# Editing a nanobody against the head-to-tail stopper

The target was the head-to-tail stopper protein, or possibly one domain of it: MAKRGVVTDYAGNELHPGDLVAYSARQGNRVRMADAVVLEATAKQAQVEGVGAVLVPVLKVQPTGVESGFVKRKTAAAQWITTEHVRLVTPGFVDVTPENPEVVG

The binder began as this nanobody: QVQLQESGGGLVQPGGSLRLSCAASGFLFEYHIMNWVRQAPGEGREWVSSITRSGTTTYYADSVKGRFTIARDNVKNTLYLLMDSLKSDDTAVYYCARLNPFSSSIDDLSFSWGQGTQVTVSS

Computed backbone of the complex, before any changes:
């Protein structure tokens, strides 16, 4: 049976490069909600406690600087996140190309 | 209380097929990525397959690609693994596993486990 790799948020919305998403972001011992632009949607190997390497759906995202909490971070680098706590906000928010996928806002 | 109950294991000849089921309760099944993981005698656990929340995307370990199919039924809260072309190397206890991320960090991943079902492939 042929396999199709489509990454979705927790509600089943397909996620593509250029989409704006909201996700949970770790800040020390706290968690905040943050906006980010999707740069890449794919599967990566992740280490899972008690198992070792597992393929999981992930996004490479560029945080925009819009986030919850009392203390704002200055600039956050692009990072890989899982999709369990991600929600699509705006499809096609920006036009993202492979030549410059890590745009720092 | 998360509960995962596997069934469908058994003894099968090489080249045979089995269908494993996992009944899930105590959580909102459709909101979680589900997995199959196996453990062969004397070895560590090996991830087998994953399926996304809606079931539209599936992932497989290289060792099972083309032979195994993962599926889910979000109405019946059931996870499946259809195993075809079974080999002796597939002999293991097969576990249904829910991926438990606590944040979006790829470093915070863990599983909730079922009890497992034994699959034995022998000539």
């Amino acid at each position: 049976m042929a396999k199709r790799g489509v990454v979705t948020d927790y509600a089943g919305n397909e996620l593509h490069p250029g989409d704006l998403v909201a996700y949970s972001a770790r800040q020390g011992n706290r968690v905040r909600m943050a906006d980010a632009v999707v740069l890449e949607a794919t599967a990566k190997q992740a280490q899972v406690e008690g198992v070792g390497a597992v393929l999981v759906p992930v996004l490479k995202v560029q945080p925009t600087g819009v986030e919850s909490g009392f203390v704002k971070r200055k600039t956050a680098a692009a990072q890989w996140i899982t999709t369990e706590h991600v929600r699509l906000v705006t499809p096609g928010f920006v036009d993202v190309t492979p030549e410059n996928p890590e745009v720092v806002g | 209380q998360v509960q995962l109950q596997e069934s469908g294991g058994g003894l099968v000849q090489p080249g045979g097929s089995l269908r494993l089921s996992c009944a899930a309760s105590g959580f909102l099944f459709e909101y979680h990525i589900m997995n199959w993981v196996r453990q062969a005698p004397g070895e560590g656990r090996e991830w087998v397959s994953s399926i996304t929340r809606s079931g539209t995307t599936t992932y497989y370990a290289d060792s099972v690609k083309g032979r195994f199919t993962i599926a889910r039924d979000n109405v019946k809260n059931t996870l499946y693994l259809l195993m075809d072309s079974l080999k002796s190397d597939d002999t293991a206890v097969y576990y249904c596993a829910r991926l438990n991320p606590f944040s979006s960090s790829i470093d915070d991943l863990s599983f909730s486990w079922g009890q497992g079902t034994q699959v034995t492939v022998s000539s």

Numbering runs sequentially along each chain, without an antibody numbering scheme. All structures and binding outcomes here were computed, and none was measured in an experiment.

The site had a hydrophobic side, where the target's Val48, Val51, Val54 and Leu55 met the nanobody's framework and the end of its CDR3 loop. It also had a more polar side, where the target's Tyr10, Ser24, Arg26 and Thr82 through His85 faced CDR2 and CDR3. Each candidate carried one edit and was compared with the baseline, the best design up to that point.

## The middle of CDR3

The F102D candidate was predicted to bind more tightly than the starting design, and it became the baseline. Both phenylalanine and aspartate only grazed the target's His85. Nearby, the backbone of the binder's Ser103 gained a hydrogen bond to the target's Thr82, while the binder's Ser104 lost its packing against the target's Ile81. A polar residue may have suited a position where the aromatic ring buried little against the target.

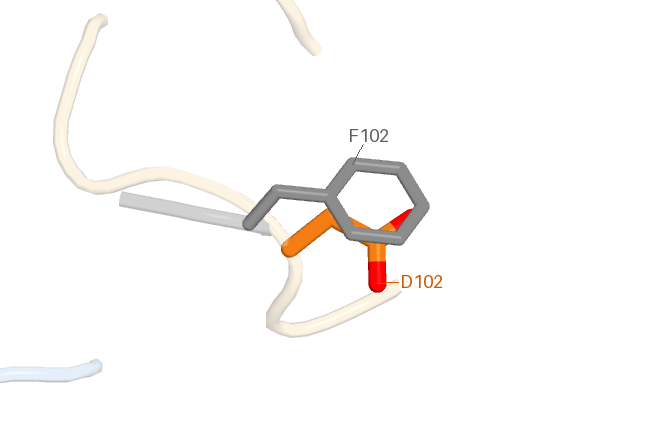
F102D, with the old side chain in gray and the new one in orange; target residues, blue in other close-ups, are too distant to be drawn. These views use one predicted model apiece and draw its polar contacts as dashes; the text follows the consensus of the predictions, so the two can differ.

The predicted effect of S105F was weaker binding, so serine stayed. It had only brushed the target's Thr82, whereas phenylalanine rested against the target's Ala25 and Ile81. However, the binder's Ile106 lost its packing against Thr82, suggesting that making room for the ring disturbed the loop.

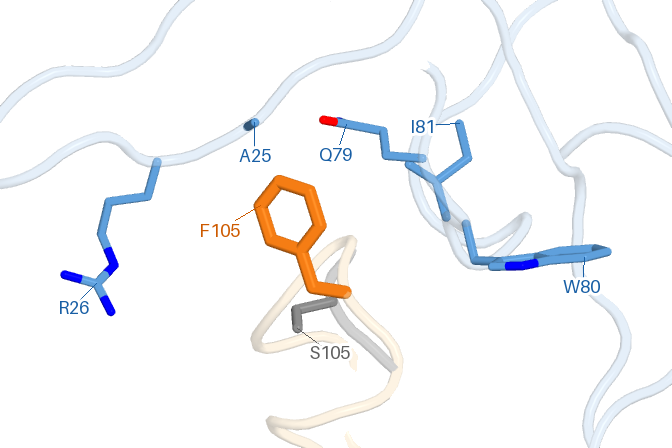
S105F beside the target's Ala25, Arg26, Trp80 and Ile81.

Computationally, the binder carrying S110K bound better than the baseline, and the edit was kept. Like serine, lysine made only glancing contact with the target's Val48 and Glu49, though it may have been attracted to the glutamate's charge. The binder's Ser104 gained packing against the target's Tyr23 and backbone hydrogen bonding with its Ser24. Those gains perhaps outweighed lost contacts between the binder's Thr57 and the target's Val6, and from the binder's Ser103 and Ile106 to the target's Thr82.

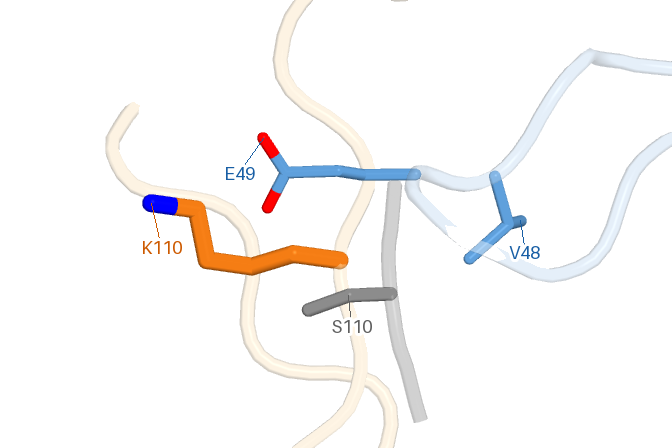
S110K near the target's Val48 and Glu49.

The S103T candidate was expected to bind more tightly, and it became the new baseline. Serine had skimmed the surface, while threonine settled against the target's Ser24 and Val31. Threonine keeps the hydroxyl and adds a methyl group, which plausibly filled a small gap.

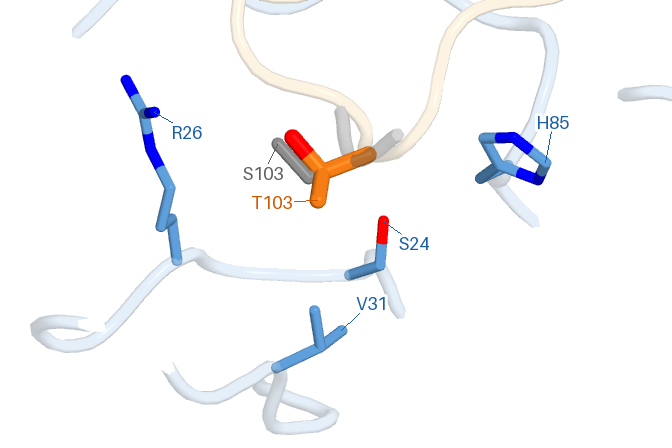
S103T with the target's Ser24, Arg26, Val31 and His85.

## Around the target's Glu84 and Tyr10

The predicted effect of L99F was much weaker binding, and leucine was retained. Leucine had lain against the target's Glu84. The phenylalanine candidate could not be placed reliably on the target, so crowding by the larger ring is only a guess.

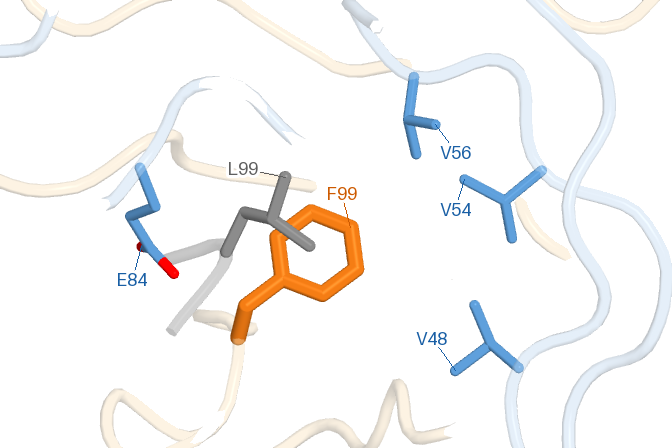
L99F with the target's Val48, Val54, Val56 and Glu84.

In the calculations, the binder carrying Y31N in CDR1 bound comparably to the baseline, and the edit was not adopted. Both side chains sat at the fringe of the target's Tyr10 and Glu84, apparently with little to gain or lose.

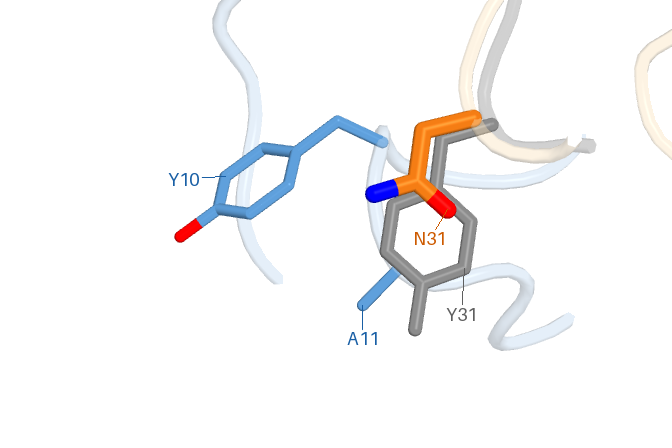
Y31N near the target's Tyr10 and Ala11.

The R53W candidate was predicted to bind far less tightly and was dropped. This CDR2 arginine had hydrogen-bonded to the side chains and backbones of the target's Thr8 and Thr83, leaned on Tyr10 and formed a salt bridge with Glu84. Tryptophan lay against the target's Asp9, Tyr10, Thr83 and Glu84 but made none of those polar bonds. Packing alone seemed a poor substitute on this acidic patch.

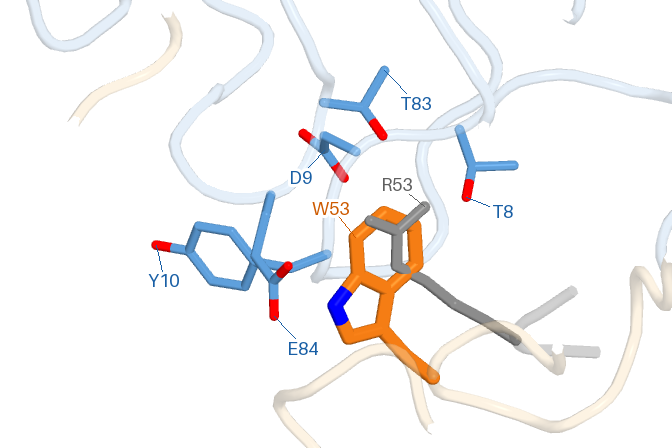
R53W among the target's Thr8, Asp9, Tyr10, Thr83 and Glu84.

## Along the target's strands

The expected effect of S104V was much weaker binding, so it was rejected. Serine had nestled against the target's Tyr23 and Ile81. Its backbone bonded to the target's Ser24 and Thr82, and its hydroxyl to Ser24 and the backbone of His85. Valine touched the target's Ala25 and His85 but kept hydrogen bonding only with Thr82, and the binder's Asp108 lost its salt bridge to the target's Arg26. The branched side chain probably shifted the loop.

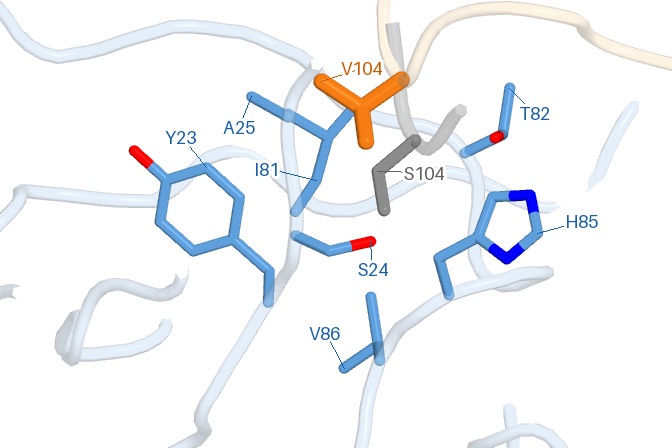
S104V with the target's Tyr23, Ser24, Ala25, Thr82 and His85.

Computationally, the binder carrying D108N bound less well than the baseline, and aspartate stayed. Asparagine is similar in size but neutral, and it gave up the salt bridge with the target's Arg26 without finding another lasting contact. That pointed to the charge as the useful feature.

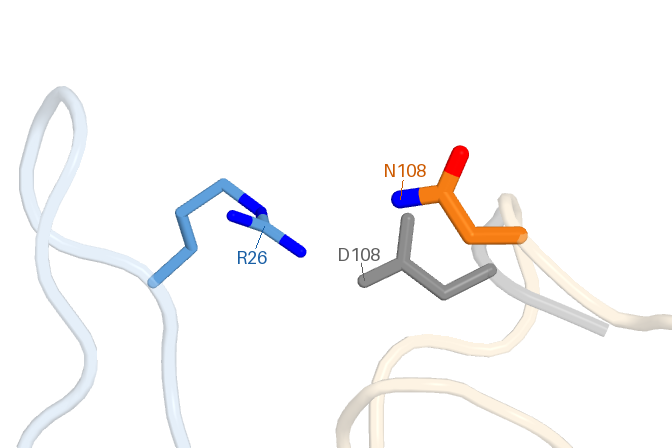
D108N opposite the target's Arg26.

The Y59K candidate was expected to bind less tightly and was set aside. The CDR2 tyrosine had covered the target's Ala43 and Leu55, while lysine reached only Leu55. Despite some new packing in CDR3, a flexible, charged chain seemed less suited to this nonpolar spot than a flat ring.

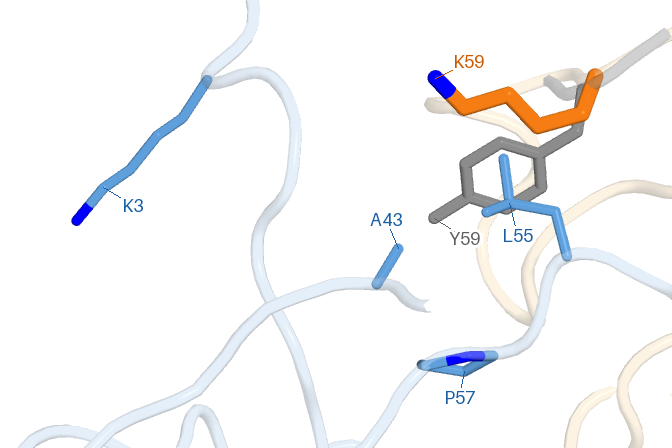
Y59K beside the target's Lys3, Ala43, Leu55 and Pro57.

The modelled effect of S104A was weaker binding, so serine remained. Alanine preserved the backbone bonds to the target's Ser24 and Thr82 and fitted against its Tyr23, Ile81 and His85. What disappeared was the hydroxyl's hydrogen bonding, which suggested that serine offered more than small size.

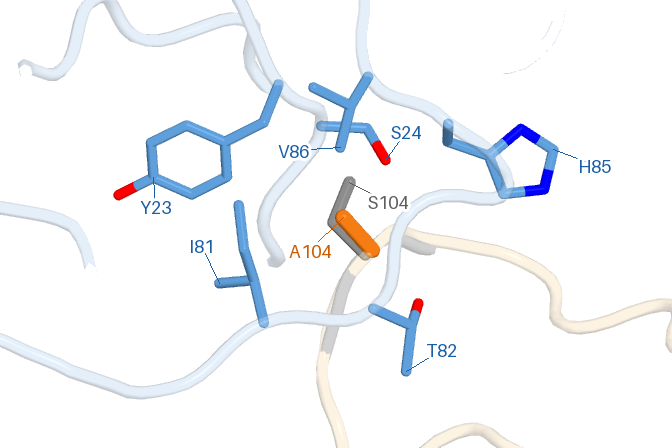
S104A with the target's Tyr23, Ser24, Ile81, Thr82 and His85.

In the calculations, the binder carrying T103R bound far less well and was discarded. Threonine's packing against the target's Ser24 and Val31 gave way to a faint contact with its Arg26. The binder's Ser104 also lost contacts with the target's Tyr23 and Ser24, and the binder's Arg53 lost its salt bridge. Both bulk and a positive charge near Arg26 may have hurt.

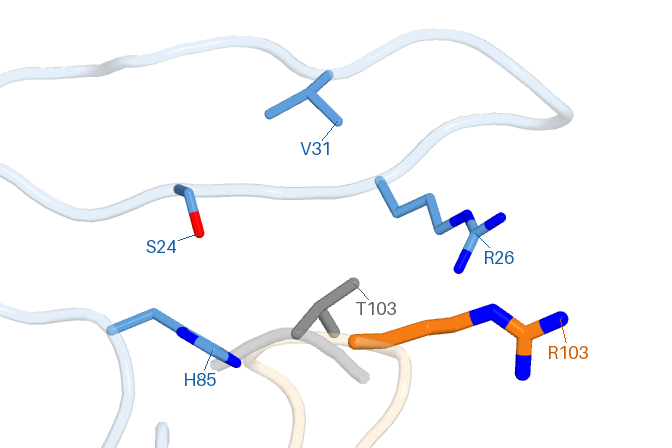
T103R near the target's Ser24, Arg26, Val31 and His85.

## CDR2 and the first half of CDR3

The L99P candidate was predicted to bind far less tightly and was not kept. Proline still touched the target's Glu84, as leucine had. However, the binder's Arg53 lost a hydrogen bond to the target's Thr83, and the binder's Leu109 lost its backbone bond to the target's Glu49 and its packing against Thr82. Proline's constrained backbone may have reshaped the loop from its base.

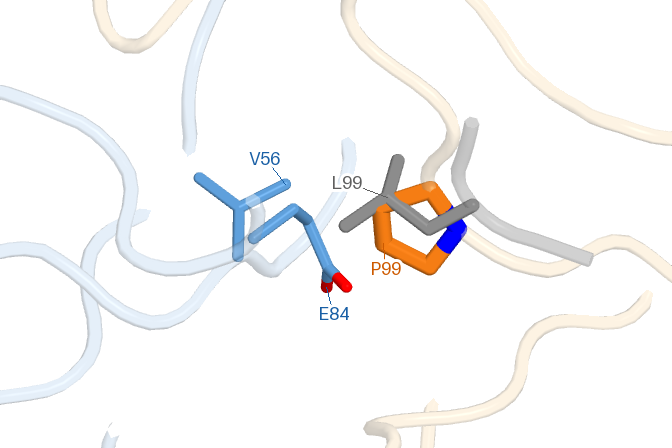
L99P with the target's Val56 and Glu84.

The expected effect of Y59I was much weaker binding, so tyrosine stayed. Like lysine, isoleucine kept contact with the target's Leu55 and lost Ala43. The backbone bond between the binder's Leu109 and the target's Glu49 also vanished. Hydrophobicity apparently could not replace the ring's reach.

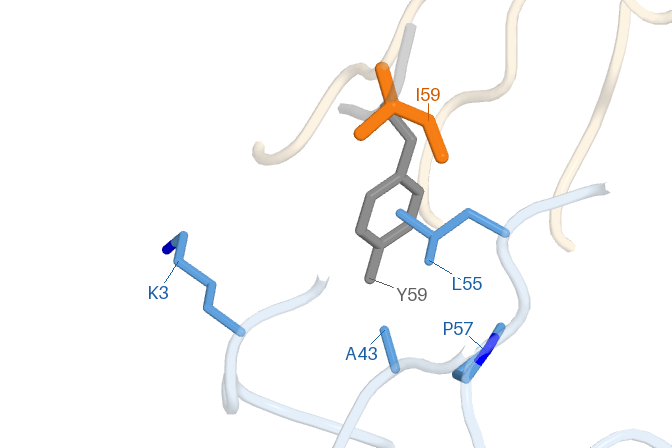
Y59I beside the target's Lys3, Ala43, Leu55 and Pro57.

Computationally, the binder carrying R53P bound much worse than the baseline and was dropped. Proline retained only the packing against the target's Tyr10. As with tryptophan, losing arginine's hydrogen bonds and salt bridge was the probable cause.

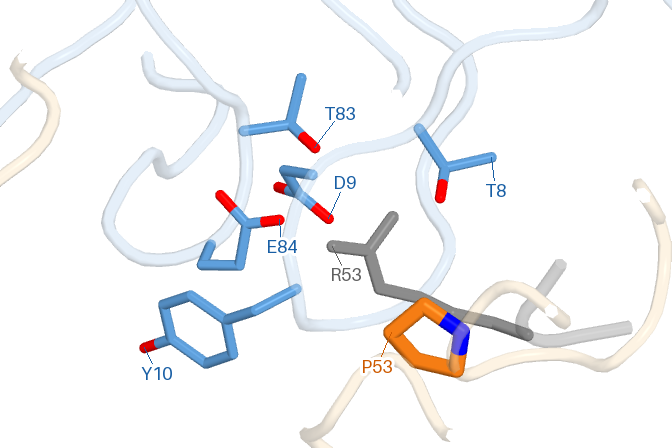
R53P among the target's Thr8, Tyr10, Thr83 and Glu84.

The L99K candidate was expected to bind far less tightly and was rejected. Lysine might seem a natural partner for the target's Glu84, which leucine had touched, but no dependable model of the complex emerged. Contacts therefore could not explain the result.

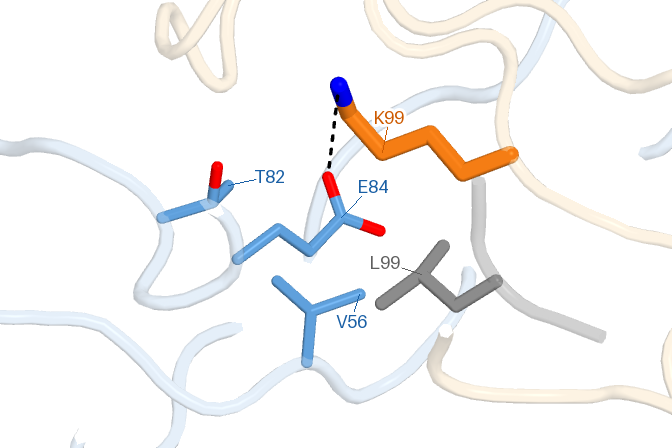
L99K with the target's Val56, Thr82 and Glu84.

The predicted effect of S104G was much weaker binding, and serine again remained. Of its contacts, glycine kept only the backbone pairing with the target's Thr82. The binder's Arg53 lost its bonds to the target's Thr8, the binder's Leu99 came away from the target's Glu84, and the binder's Asp102 approached that like-charged glutamate. Glycine's flexibility may have let the loop slip.

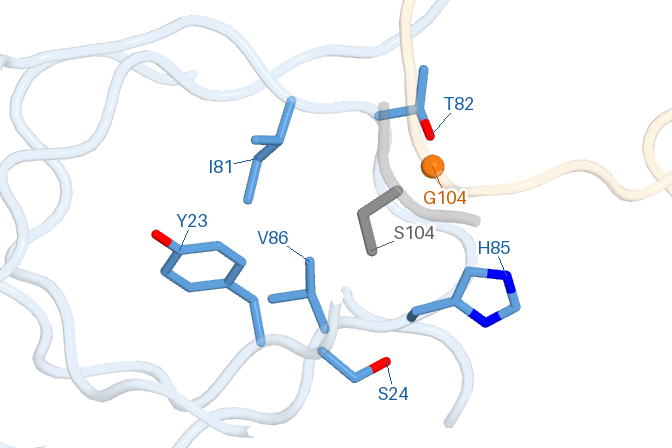
S104G with the target's Tyr23, Ser24, Ile81, Thr82 and His85.

## The target's valine patch

In the calculations, the binder carrying F111W bound far less well, so phenylalanine stayed. It had contacted the target's Val48, Val51 and Val54, whereas tryptophan missed Val51. The binder's Leu109 also lost its backbone bond to the target's Glu49 and its packing against Thr82. The larger ring probably fitted poorly and displaced its neighbor.

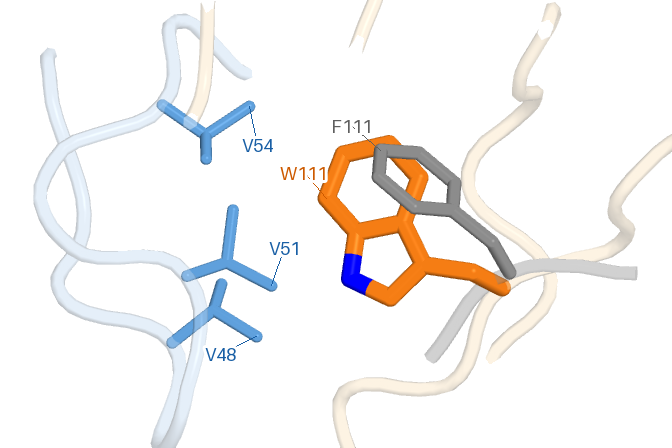
F111W against the target's Val48, Val51 and Val54.

## The whole interface

The best design carried F102D, S103T and S110K, all in CDR3. It was predicted to bind far better than the starting nanobody, with moderate confidence in the modelled interface.

Its sequence was: QVQLQESGGGLVQPGGSLRLSCAASGFLFEYHIMNWVRQAPGEGREWVSSITRSGTTTYYADSVKGRFTIARDNVKNTLYLLMDSLKSDDTAVYYCARLNPDTSSIDDLKFSWGQGTQVTVSS

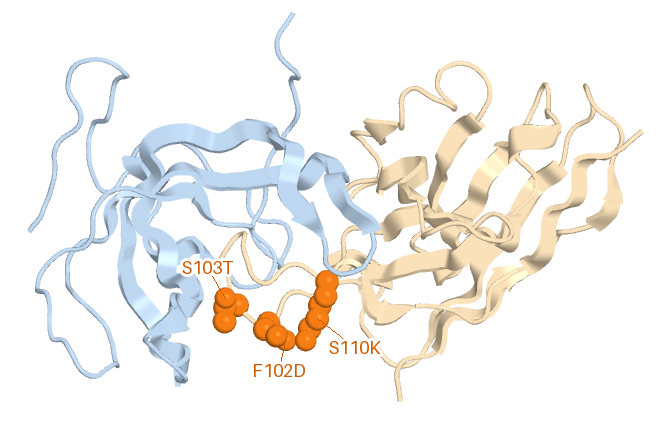
The final complex, with the target in pale blue, the binder in pale orange and the side chains changed by F102D, S103T and S110K as orange spheres.

On the target's polar side, the predictions favored precise partners: arginine at binder position 53 for the target's Thr8, Thr83 and Glu84, serine at 104 for its Ser24, Thr82 and His85, and a negative charge at 108 for its Arg26. For packing, they favored leucine at binder position 99, tyrosine at 59 across the target's Ala43 and Leu55, and phenylalanine at 111 on the valine patch.

The predicted gains came at binder positions that had been only lightly engaged, with aspartate at 102, a compact threonine at 103 and lysine at 110. The changes to avoid were extra bulk at 99, 104, 105 or 111, positive charges at 59, 99 or 103, proline at 53 or 99, glycine at 104, and the loss of a well-placed ring, hydroxyl or salt bridge.